# Editing a nanobody against an HPr domain protein

The target is an HPr domain-containing protein from Desulfobulbus sp. All structures and binding effects described here are computed, and none is measured in a laboratory.

Target sequence: MSVESLECRVNNPKGIHCRVATRIAEIVSSHDSQVQIAGSEKSADCASILDILSLALTRNSRVVFTADGRDAAVVLDALQSLLAKTEDP

Starting nanobody: EVQLVESGGGLVQPGGSLRLSCTTSTSVSSLIVVGWYRQAPGKQRELVASIFGSGSTDYADSMKGRFTISRDNARNTVFLEMNNLTTEDTAVYYCNAQYYFRGRPIQSYWGQGTQVTVSS

Co-folded model of the target and the binder:
């Protein structure tokens, strides 16, 4: 078990809107780690689409994912790839 | 348990400078992000600047390049240097820090705030 963190920027022009939040939750649900996302003031459990949306993260927001579990590095890599894209998933 | 203490506020003339400090009781090893926020009377609290555990920084667009956030890890202190202040910068300034502790949700802590007043 390991704990890892990864800093990302939100590249989607619409920020982390419903489609992106859904994809984050889907990625996390297919892995064996607990993942949280932190903006400047607030954080959310990445298993909850509604909690992710409540962060109101916009384009160019800097965020930190923290993953605790057996595949922490793998899930963080997938999330980084997702947030790097400018197109909706 | 993390405690945050802000200091360095006060009365300053327009064009002046202040340096605010936010000292934390916990080392930076579990630190995710520290943000400086301000709230003027009758307005919503707004982000001024953030510094992340990696050392990366972000600034609100409205700060006009006049503010600098920095960190001294040895003293567990985050600074906000404010230059060329105007009356529009008058507000209570707060620091907020988010920490990760294994087995817990990310924990968020606020200081009590320090008053900055820019007046001739």
């Amino acid at each position: 078990m390991s704990v890892e963190s990864l800093e990302c920027r939100v590249n989607n022009p619409k920020g982390i809107h419903c489609r992106v939040a859904t994809r984050i939750a889907e990625i996390v649900s297919s892995h064996d780690s607990q993942v949280q996302i932190a903006g400047s003031e607030k954080s959310a459990d990445c298993a909850s689409i509604l909690d992710i949306l409540s962060l109101a993260l916009t384009r160019n927001s800097r965020v930190v994912f923290t993953a605790d579990g057996r595949d922490a590095a793998v899930v963080l890599d997938a999330l980084q790839s997702l947030l790097a894209k400018t197109e909706d998933p | 348990e993390v405690q945050l203490v802000e200091s360095g506020g006060g009365l300053v003339q327009p064009g002046g400078s202040l340096r605010l400090s936010c000292t934390t009781s916990t080392s930076v090893s579990s630190l995710i992000v520290v943000g400086w926020y301000r709230q003027a009377p009758g307005k919503q609290r707004e982000l001024v600047a953030s510094i992340f555990g990696s050392g990366s920084t972000d600034y609100a667009d409205s700060m006009k390049g006049r503010f600098t956030i920095s960190r001294d890890n040895a003293r567990n202190t985050v600074f906000l240097e404010m230059n060329n202040l105007t009356t529009e910068d008058t507000a209570v300034y707060y620091c907020n820090a988010q920490y990760y502790f294994r087995g817990r949700p990310i924990q968020s802590y606020w200081g009590q705030g320090t008053q900055v007043t820019v007046s001739s």

Numbering runs sequentially along each chain, not by an antibody scheme. The nanobody sits against the target's strands and the loop spanning target Gly39 to Glu41. In CDR2, Phe52 rests on target Glu7, Arg62 and Val64, flanked by hydrogen bonds and salt bridges. CDR3 stretches from that loop to target Val3 and Asp68, while framework Tyr37, Arg45 and Trp110 surround target Glu41.

Every edit is made to the nanobody, on the best design so far, called the template.

## 1. Ile32→Phe + Ser50→Gly

Ile32 in CDR1 rests on target Val64, and Ser50 in CDR2 grazes target Ser40. The pair is worth a look, because it greatly impairs predicted binding. No reliable pose emerges. The ring may be too bulky, or glycine may loosen CDR2.

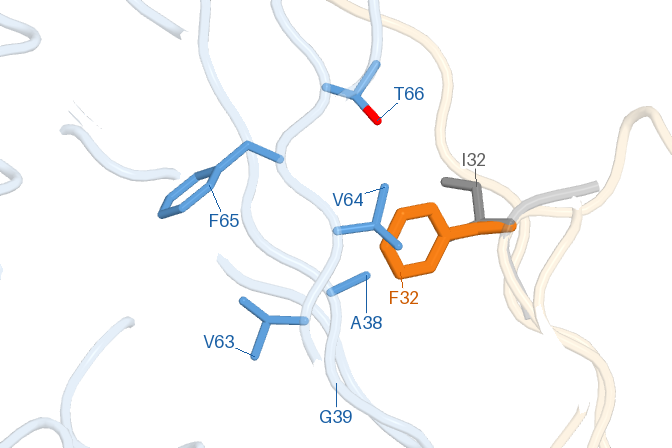
Ile32→Phe overlaid on the template's pose near target Val64 and Thr66, with the old side chain gray, the new one orange and target residues blue. Dashes in these pictures mark polar contacts in a single prediction; a bond that most other predictions lack is treated as absent in the text.

## 2. Ile32→Asp + Ser56→Arg

Ile32 contacts target Val64, while Ser56 in CDR2 hydrogen-bonds to target Glu7 and leans on target Arg62. Versus the template, this design is predicted to bind far worse and cannot be placed with confidence. Aspartate probably suits a hydrophobic neighbor poorly, and the new arginine could repel target Arg62.

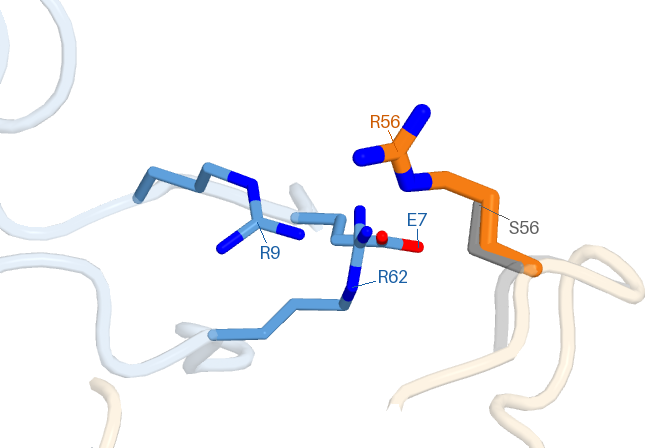
Ser56→Arg overlaid on the template's pose, with target Glu7, Arg9 and Arg62.

## 3. Phe52→Ile + Gly103→Ala

Phe52 covers target Glu7, Arg62 and Val64, and Gly103 in CDR3 brushes target Asp68. Applied to the template, these edits strongly disfavor modelled binding, leaving the pose uncertain. Isoleucine may be unable to replace a flat aromatic face, though alanine could also strain CDR3.

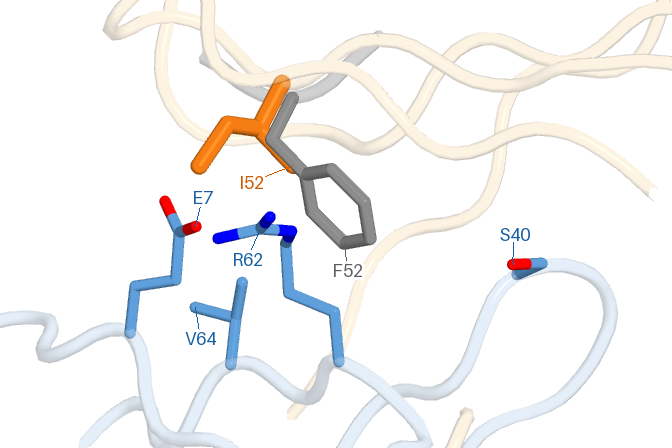
Phe52→Ile overlaid on the template's pose, with target Glu7, Arg62 and Val64.

## 4. Tyr100→His

Tyr100 in CDR3 lies against target Val3 and Thr66 and hydrogen-bonds to target Asp68. By the model's reckoning, the histidine variant is a weaker binder than the template, which stays unchanged.

His100 keeps the packing and bonds to target Gln36 and Thr66 instead. Binder Ile32 also reaches target Thr66, and binder Arg102 reaches target Met1. These contacts do not explain the loss, but partly burying a polar ring may cost more than its bonds return.

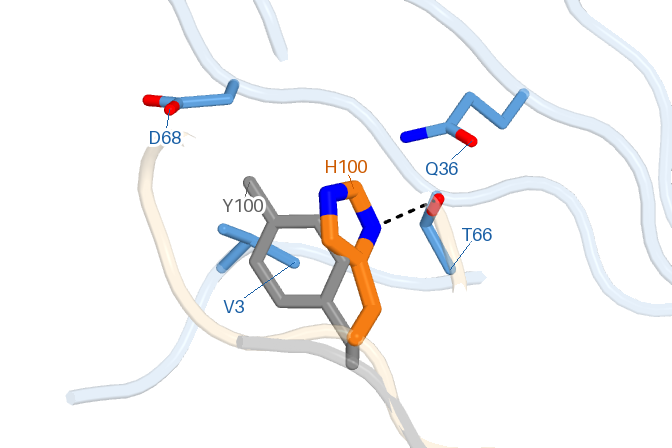
Tyr100→His with target Val3, Gln36, Thr66 and Asp68.

## 5. Ser50→Thr + Asp58→Asn

Ser50 just reaches target Ser40, while Asp58 in CDR2 forms salt bridges with target Arg9 and Arg62. This pair merits attention because it sharply impairs predicted binding. No dependable pose results. Losing the charge facing the arginines is a likely cause, although threonine's added methyl may contribute.

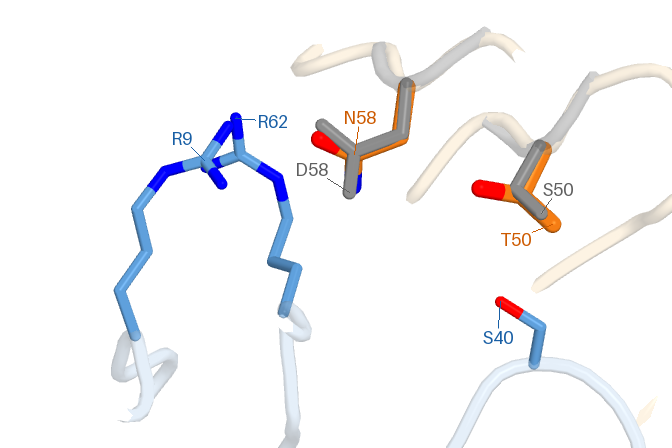
Ser50→Thr + Asp58→Asn overlaid on the template's pose, with target Arg9, Ser40 and Arg62.

## 6. Tyr100→Val

Tyr100 lays its ring against target Val3 and Thr66 and bonds to target Asp68. Versus the template, the valine design is predicted to bind better, and it becomes the template.

Val100 keeps the packing without the hydrogen bond, and binder Arg102 shifts from target Val3 to Met1. Taken with the histidine result, this suggests that a compact nonpolar side chain suits the patch better than a ring bearing polar groups.

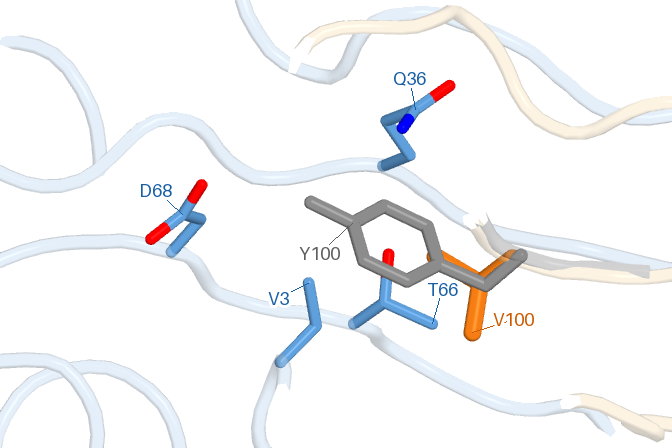
Tyr100→Val with target Val3, Gln36, Thr66 and Asp68.

## 7. Ser56→Asn + Pro105→Gly

In this template Ser56 only leans on target Arg62, and Pro105 in CDR3 skims target Gln36. Applied together, the edits favor predicted binding, and both are carried forward.

Asn56 keeps the packing and hydrogen-bonds to target Glu7, while Gly105 stays marginal. Binder Ile106 gains target Thr66, and binder Arg104 loses a backbone bond to target Gln36. The longer amide may reach the carboxylate more easily, or glycine may let CDR3 settle.

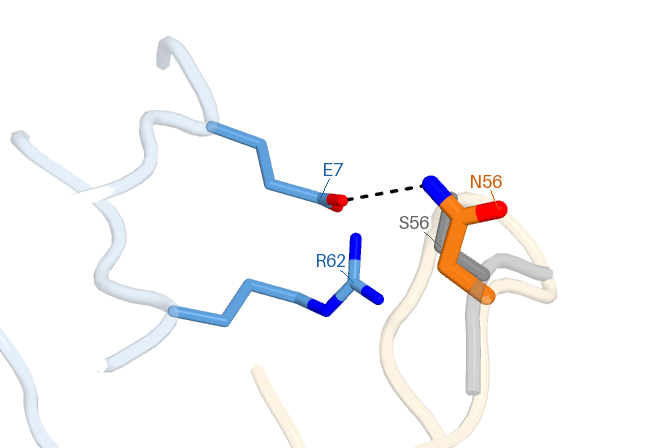
Ser56→Asn with target Glu7 and Arg62.

## 8. Ile106→Tyr + Ser108→Lys

In CDR3, Ile106 touches target Gln36, Ser43 and Thr66, its backbone bonding to that glutamine. Ser108 bonds to the backbone of target Glu41. By the model's reckoning, this variant is a much weaker binder than the template.

Tyr106 adds contacts with target Ala38 and Val64, but Lys108 loses serine's bond. Framework Tyr37 loses its bonds to the target loop, and framework Arg45 its salt bridge to target Glu41. The larger side chains may shift the nanobody into a poorer fit despite the new contacts.

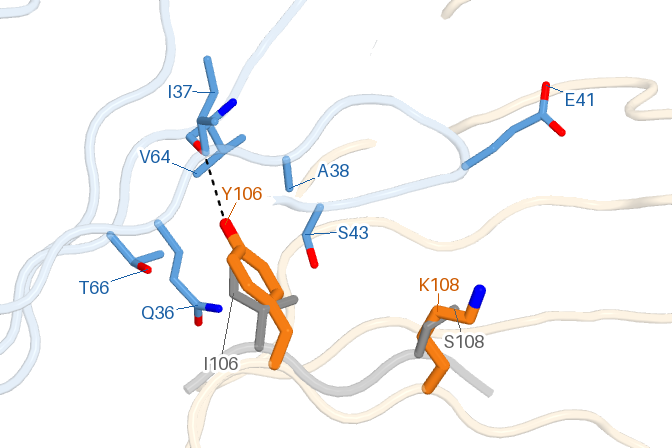
Ile106→Tyr + Ser108→Lys with target Gln36, Ala38, Glu41, Ser43, Val64 and Thr66.

## 9. Asn96→Ser + Phe101→Val

In CDR3, Asn96 rests on target Glu41 and Phe101 grazes target Val3. The pair is worth noting because it hardly moves predicted binding, and it is not kept.

Neither new residue holds a steady contact. Binder Gln98 trades packing against target Glu41 for a bond to the backbone of target Ser43, among other shifts. The edited side chains may matter little, or gains and losses may cancel.

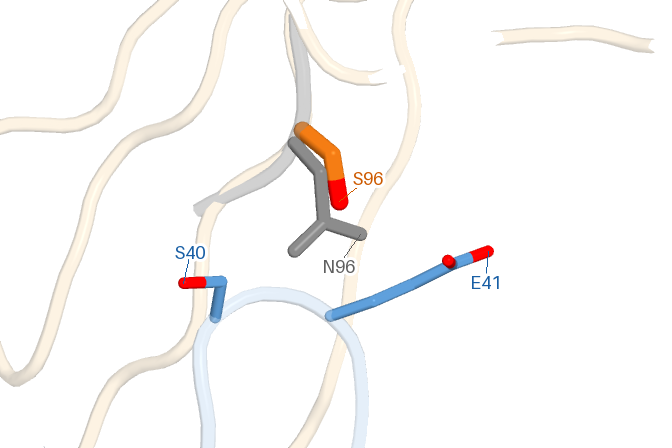
Asn96→Ser with target Ser40 and Glu41.

## 10. Ser54→Pro + Ser108→Gly

Ser54 in CDR2 hydrogen-bonds to target Glu7, and Ser108 to the backbone of target Glu41. Versus the template, the pair is computed to bind far worse, with no trustworthy pose. Each edit removes a bonding hydroxyl and alters backbone flexibility, so either could be responsible.

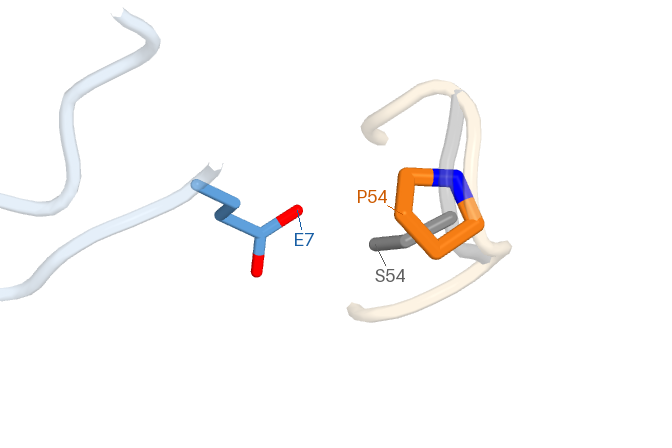
Ser54→Pro overlaid on the template's pose, with target Glu7.

## 11. Asp58→Val + Gln98→Leu

Asp58 pairs with target Arg9 and Arg62. Gln98 in CDR3 bonds to the backbone of target Gly39 and Ser40 and lies along target Glu41 and Lys42. Applied to the template, the edits heavily disfavor predicted binding. The pose is unresolved, plausibly because hydrocarbon side chains can make none of those polar interactions.

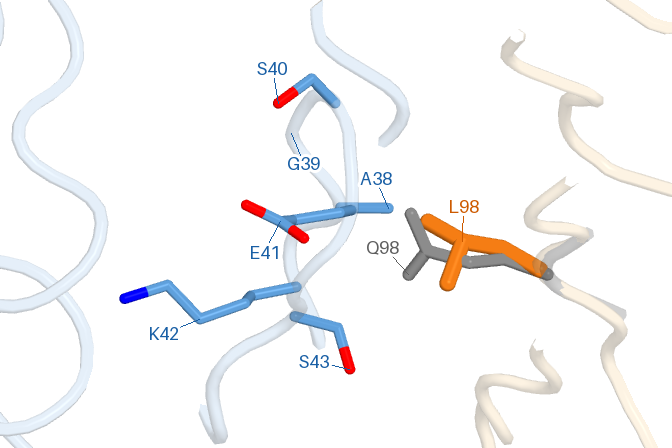
Gln98→Leu overlaid on the template's pose, with target Ala38 through Ser43.

## 12. Phe52→Trp + Gln98→Arg

Phe52 sits on target Glu7, Arg62 and Val64, while Gln98 holds the backbone of target Gly39 and Ser40. By the model's reckoning, this variant is a stronger binder than the template and replaces it.

Trp52 leaves target Glu7 and spreads over target Gly39, Ser40, Arg62, Val63 and Val64. Arg98 keeps glutamine's contacts and adds hydrogen bonds to target Ser43 and the backbone of target Lys42. Framework Leu47 now meets target Glu41, while framework Tyr37 and Arg45 lose their polar links to the loop, so those links appear dispensable here. A broader ring and a longer hydrogen-bond donor could each help, but their effects are not separated.

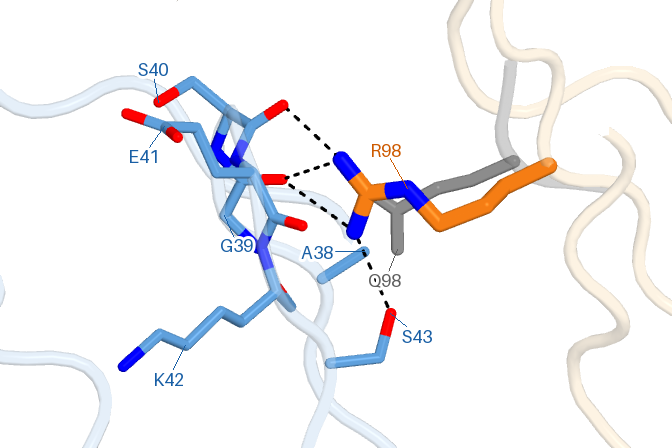
Gln98→Arg with target Ala38 through Ser43.

## 13. Asp58→Glu + Gly103→Thr

Asp58 now forms a salt bridge only with target Arg62, and the Gly103 backbone bonds to target Asp68. The pair deserves a look because it impairs predicted binding.

Both interactions survive, but binder Ile32 loses target Thr66. The contacts explain little, though a longer acid or a stiffer CDR3 might disturb the fit. Neither edit is kept.

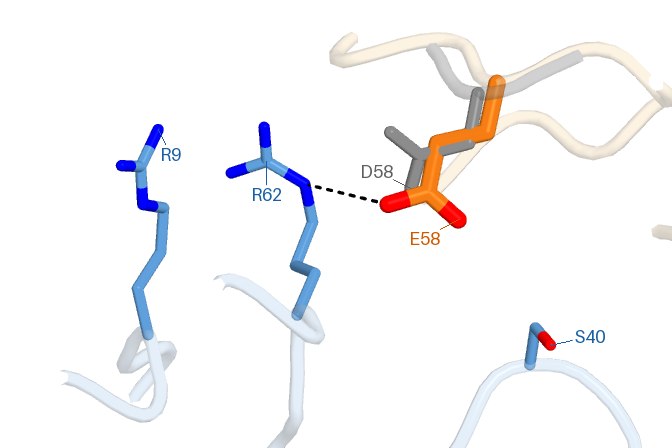
Asp58→Glu with target Arg9, Ser40 and Arg62.

## 14. Thr57→Tyr + Gly105→Asp

Thr57 in CDR2 scarcely meets target Arg62, and Gly105 skims target Gln36. Versus the template, this design is expected to bind far worse.

Both positions remain peripheral. Binder Arg104 gains target Gln34, but binder Ile32 and Ile106 lose target Thr66, and binder Gly103 loses its bond to target Asp68. This suggests that aspartate reshapes CDR3, although tyrosine may share the blame.

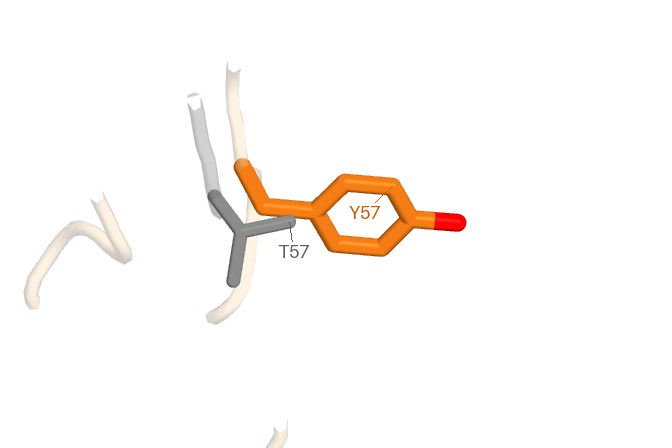
Thr57→Tyr, with no target residue close enough to be drawn.

## 15. Ser54→Gly

Ser54 offers its hydroxyl to target Glu7. Applied to the template, the edit strongly disfavors computed binding. Gly54 makes no lasting contact, and nothing else is gained or lost. The hydrogen bond therefore seems important, though glycine may also loosen the loop.

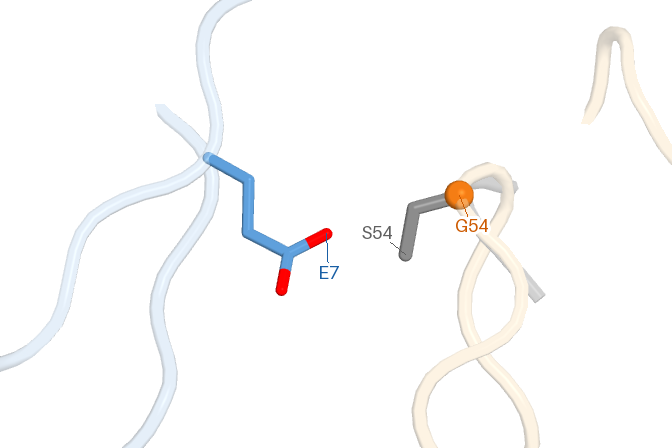
Ser54→Gly with target Glu7.

## 16. Ser54→Leu

The same serine, bonded to target Glu7, gives way to a larger side chain. By the model's reckoning, the leucine variant is a far weaker binder than the template and has no convincing pose. Since glycine also fares badly, the missing hydroxyl is the simplest explanation, perhaps compounded here by crowding.

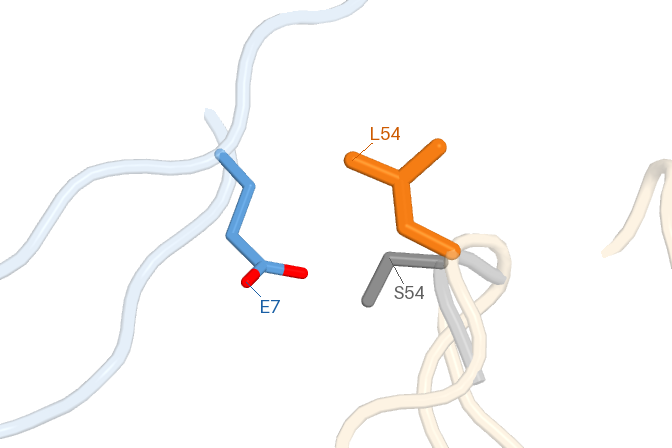
Ser54→Leu overlaid on the template's pose, with target Glu7.

## 17. Trp52→Gly + Arg102→Lys

Trp52 spans the target loop and the strand carrying target Val64. Arg102 in CDR3 lies against target Met1 and Val3, bonding to the methionine's backbone. The pair is of interest because it severely impairs predicted binding. No firm pose emerges. Removing the ring probably leaves a large gap, while lysine's share is unknown.

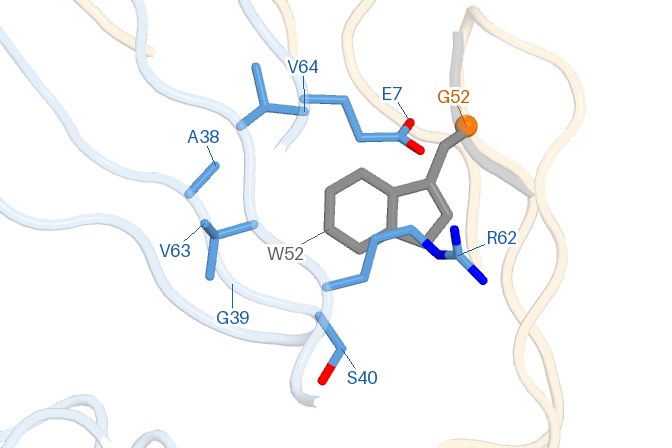
Trp52→Gly overlaid on the template's pose, with target Gly39, Ser40, Arg62, Val63 and Val64.

## 18. Ser54→Ile + Asn56→Ser

Ser54 and Asn56 both hydrogen-bond to target Glu7, and Asn56 also touches target Arg62. Versus the template, the pair is predicted to bind far worse, and its placement is uncertain. Earlier templates hold a pose with Ser56, so suspicion falls mainly on losing the hydroxyl at position 54.

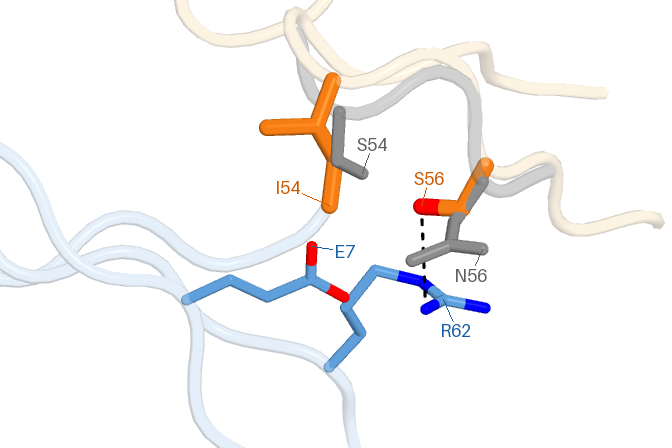
Ser54→Ile + Asn56→Ser with target Glu7 and Arg62.

## 19. Trp52→Tyr + Asp58→Gly

Trp52 covers target Gly39, Ser40 and Arg62 through Val64, and Asp58 pairs with that arginine. Applied to the template, these edits greatly disfavor modelled binding, giving no reliable pose. Tyrosine resembles the phenylalanine tolerated earlier, so the lost carboxylate may be the larger problem.

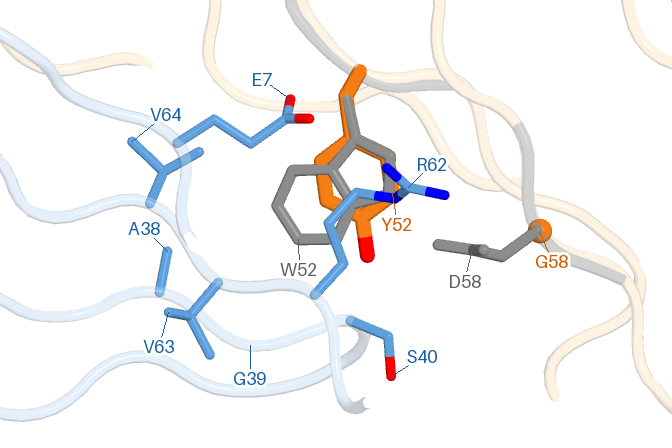
Trp52→Tyr + Asp58→Gly overlaid on the template's pose, with target Gly39, Ser40, Arg62 and Val64.

## The final design

Design 12 is the best overall, carrying Phe52→Trp + Ser56→Asn + Gln98→Arg + Tyr100→Val + Pro105→Gly. It is predicted to bind far better than the starting nanobody, with a confidently modelled interface.

Final sequence: EVQLVESGGGLVQPGGSLRLSCTTSTSVSSLIVVGWYRQAPGKQRELVASIWGSGNTDYADSMKGRFTISRDNARNTVFLEMNNLTTEDTAVYYCNARYVFRGRGIQSYWGQGTQVTVSS

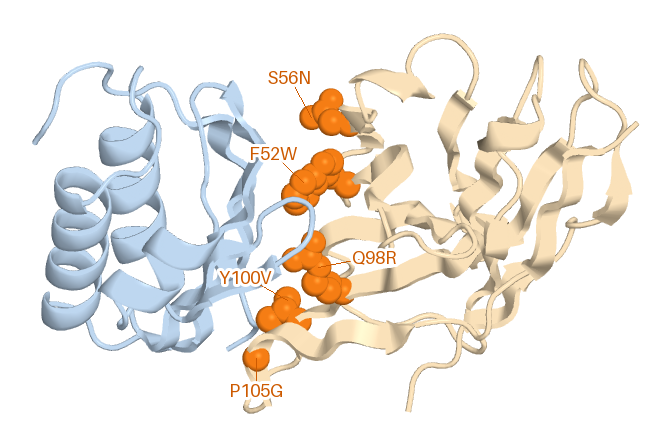
The whole final complex, with the target pale blue, the binder pale orange and side chains that differ from the start as orange spheres.

## What this target wants from a binder

In CDR2, the predictions favor a broad aromatic at position 52, bridging the target's loop and strand, with short polar side chains alongside. Binder Ser54 and Asn56 bond to target Glu7, and binder Asp58 balances target Arg62. Serine at 54 has the clearest support, from single edits. Every design replacing Asp58 also fares worse, but each carries a second edit.

In CDR3, they favor a long hydrogen-bond donor such as arginine at 98, facing target Gly39 through Ser43, and a compact hydrophobe at 100, against target Val3 and Thr66. Only the gain from Val100 is isolated. Paired edits tentatively support keeping binder Ile32 and Ile106 for packing, along with Gly103, Gly105 and Ser108.

The predictions argue against removing the hydroxyl at binder position 54, the acid at 58 or the ring at 52, and against histidine at 100. They also caution against adding bulk merely to gain contacts, or assuming that a residue at the edge of the interface is free to change.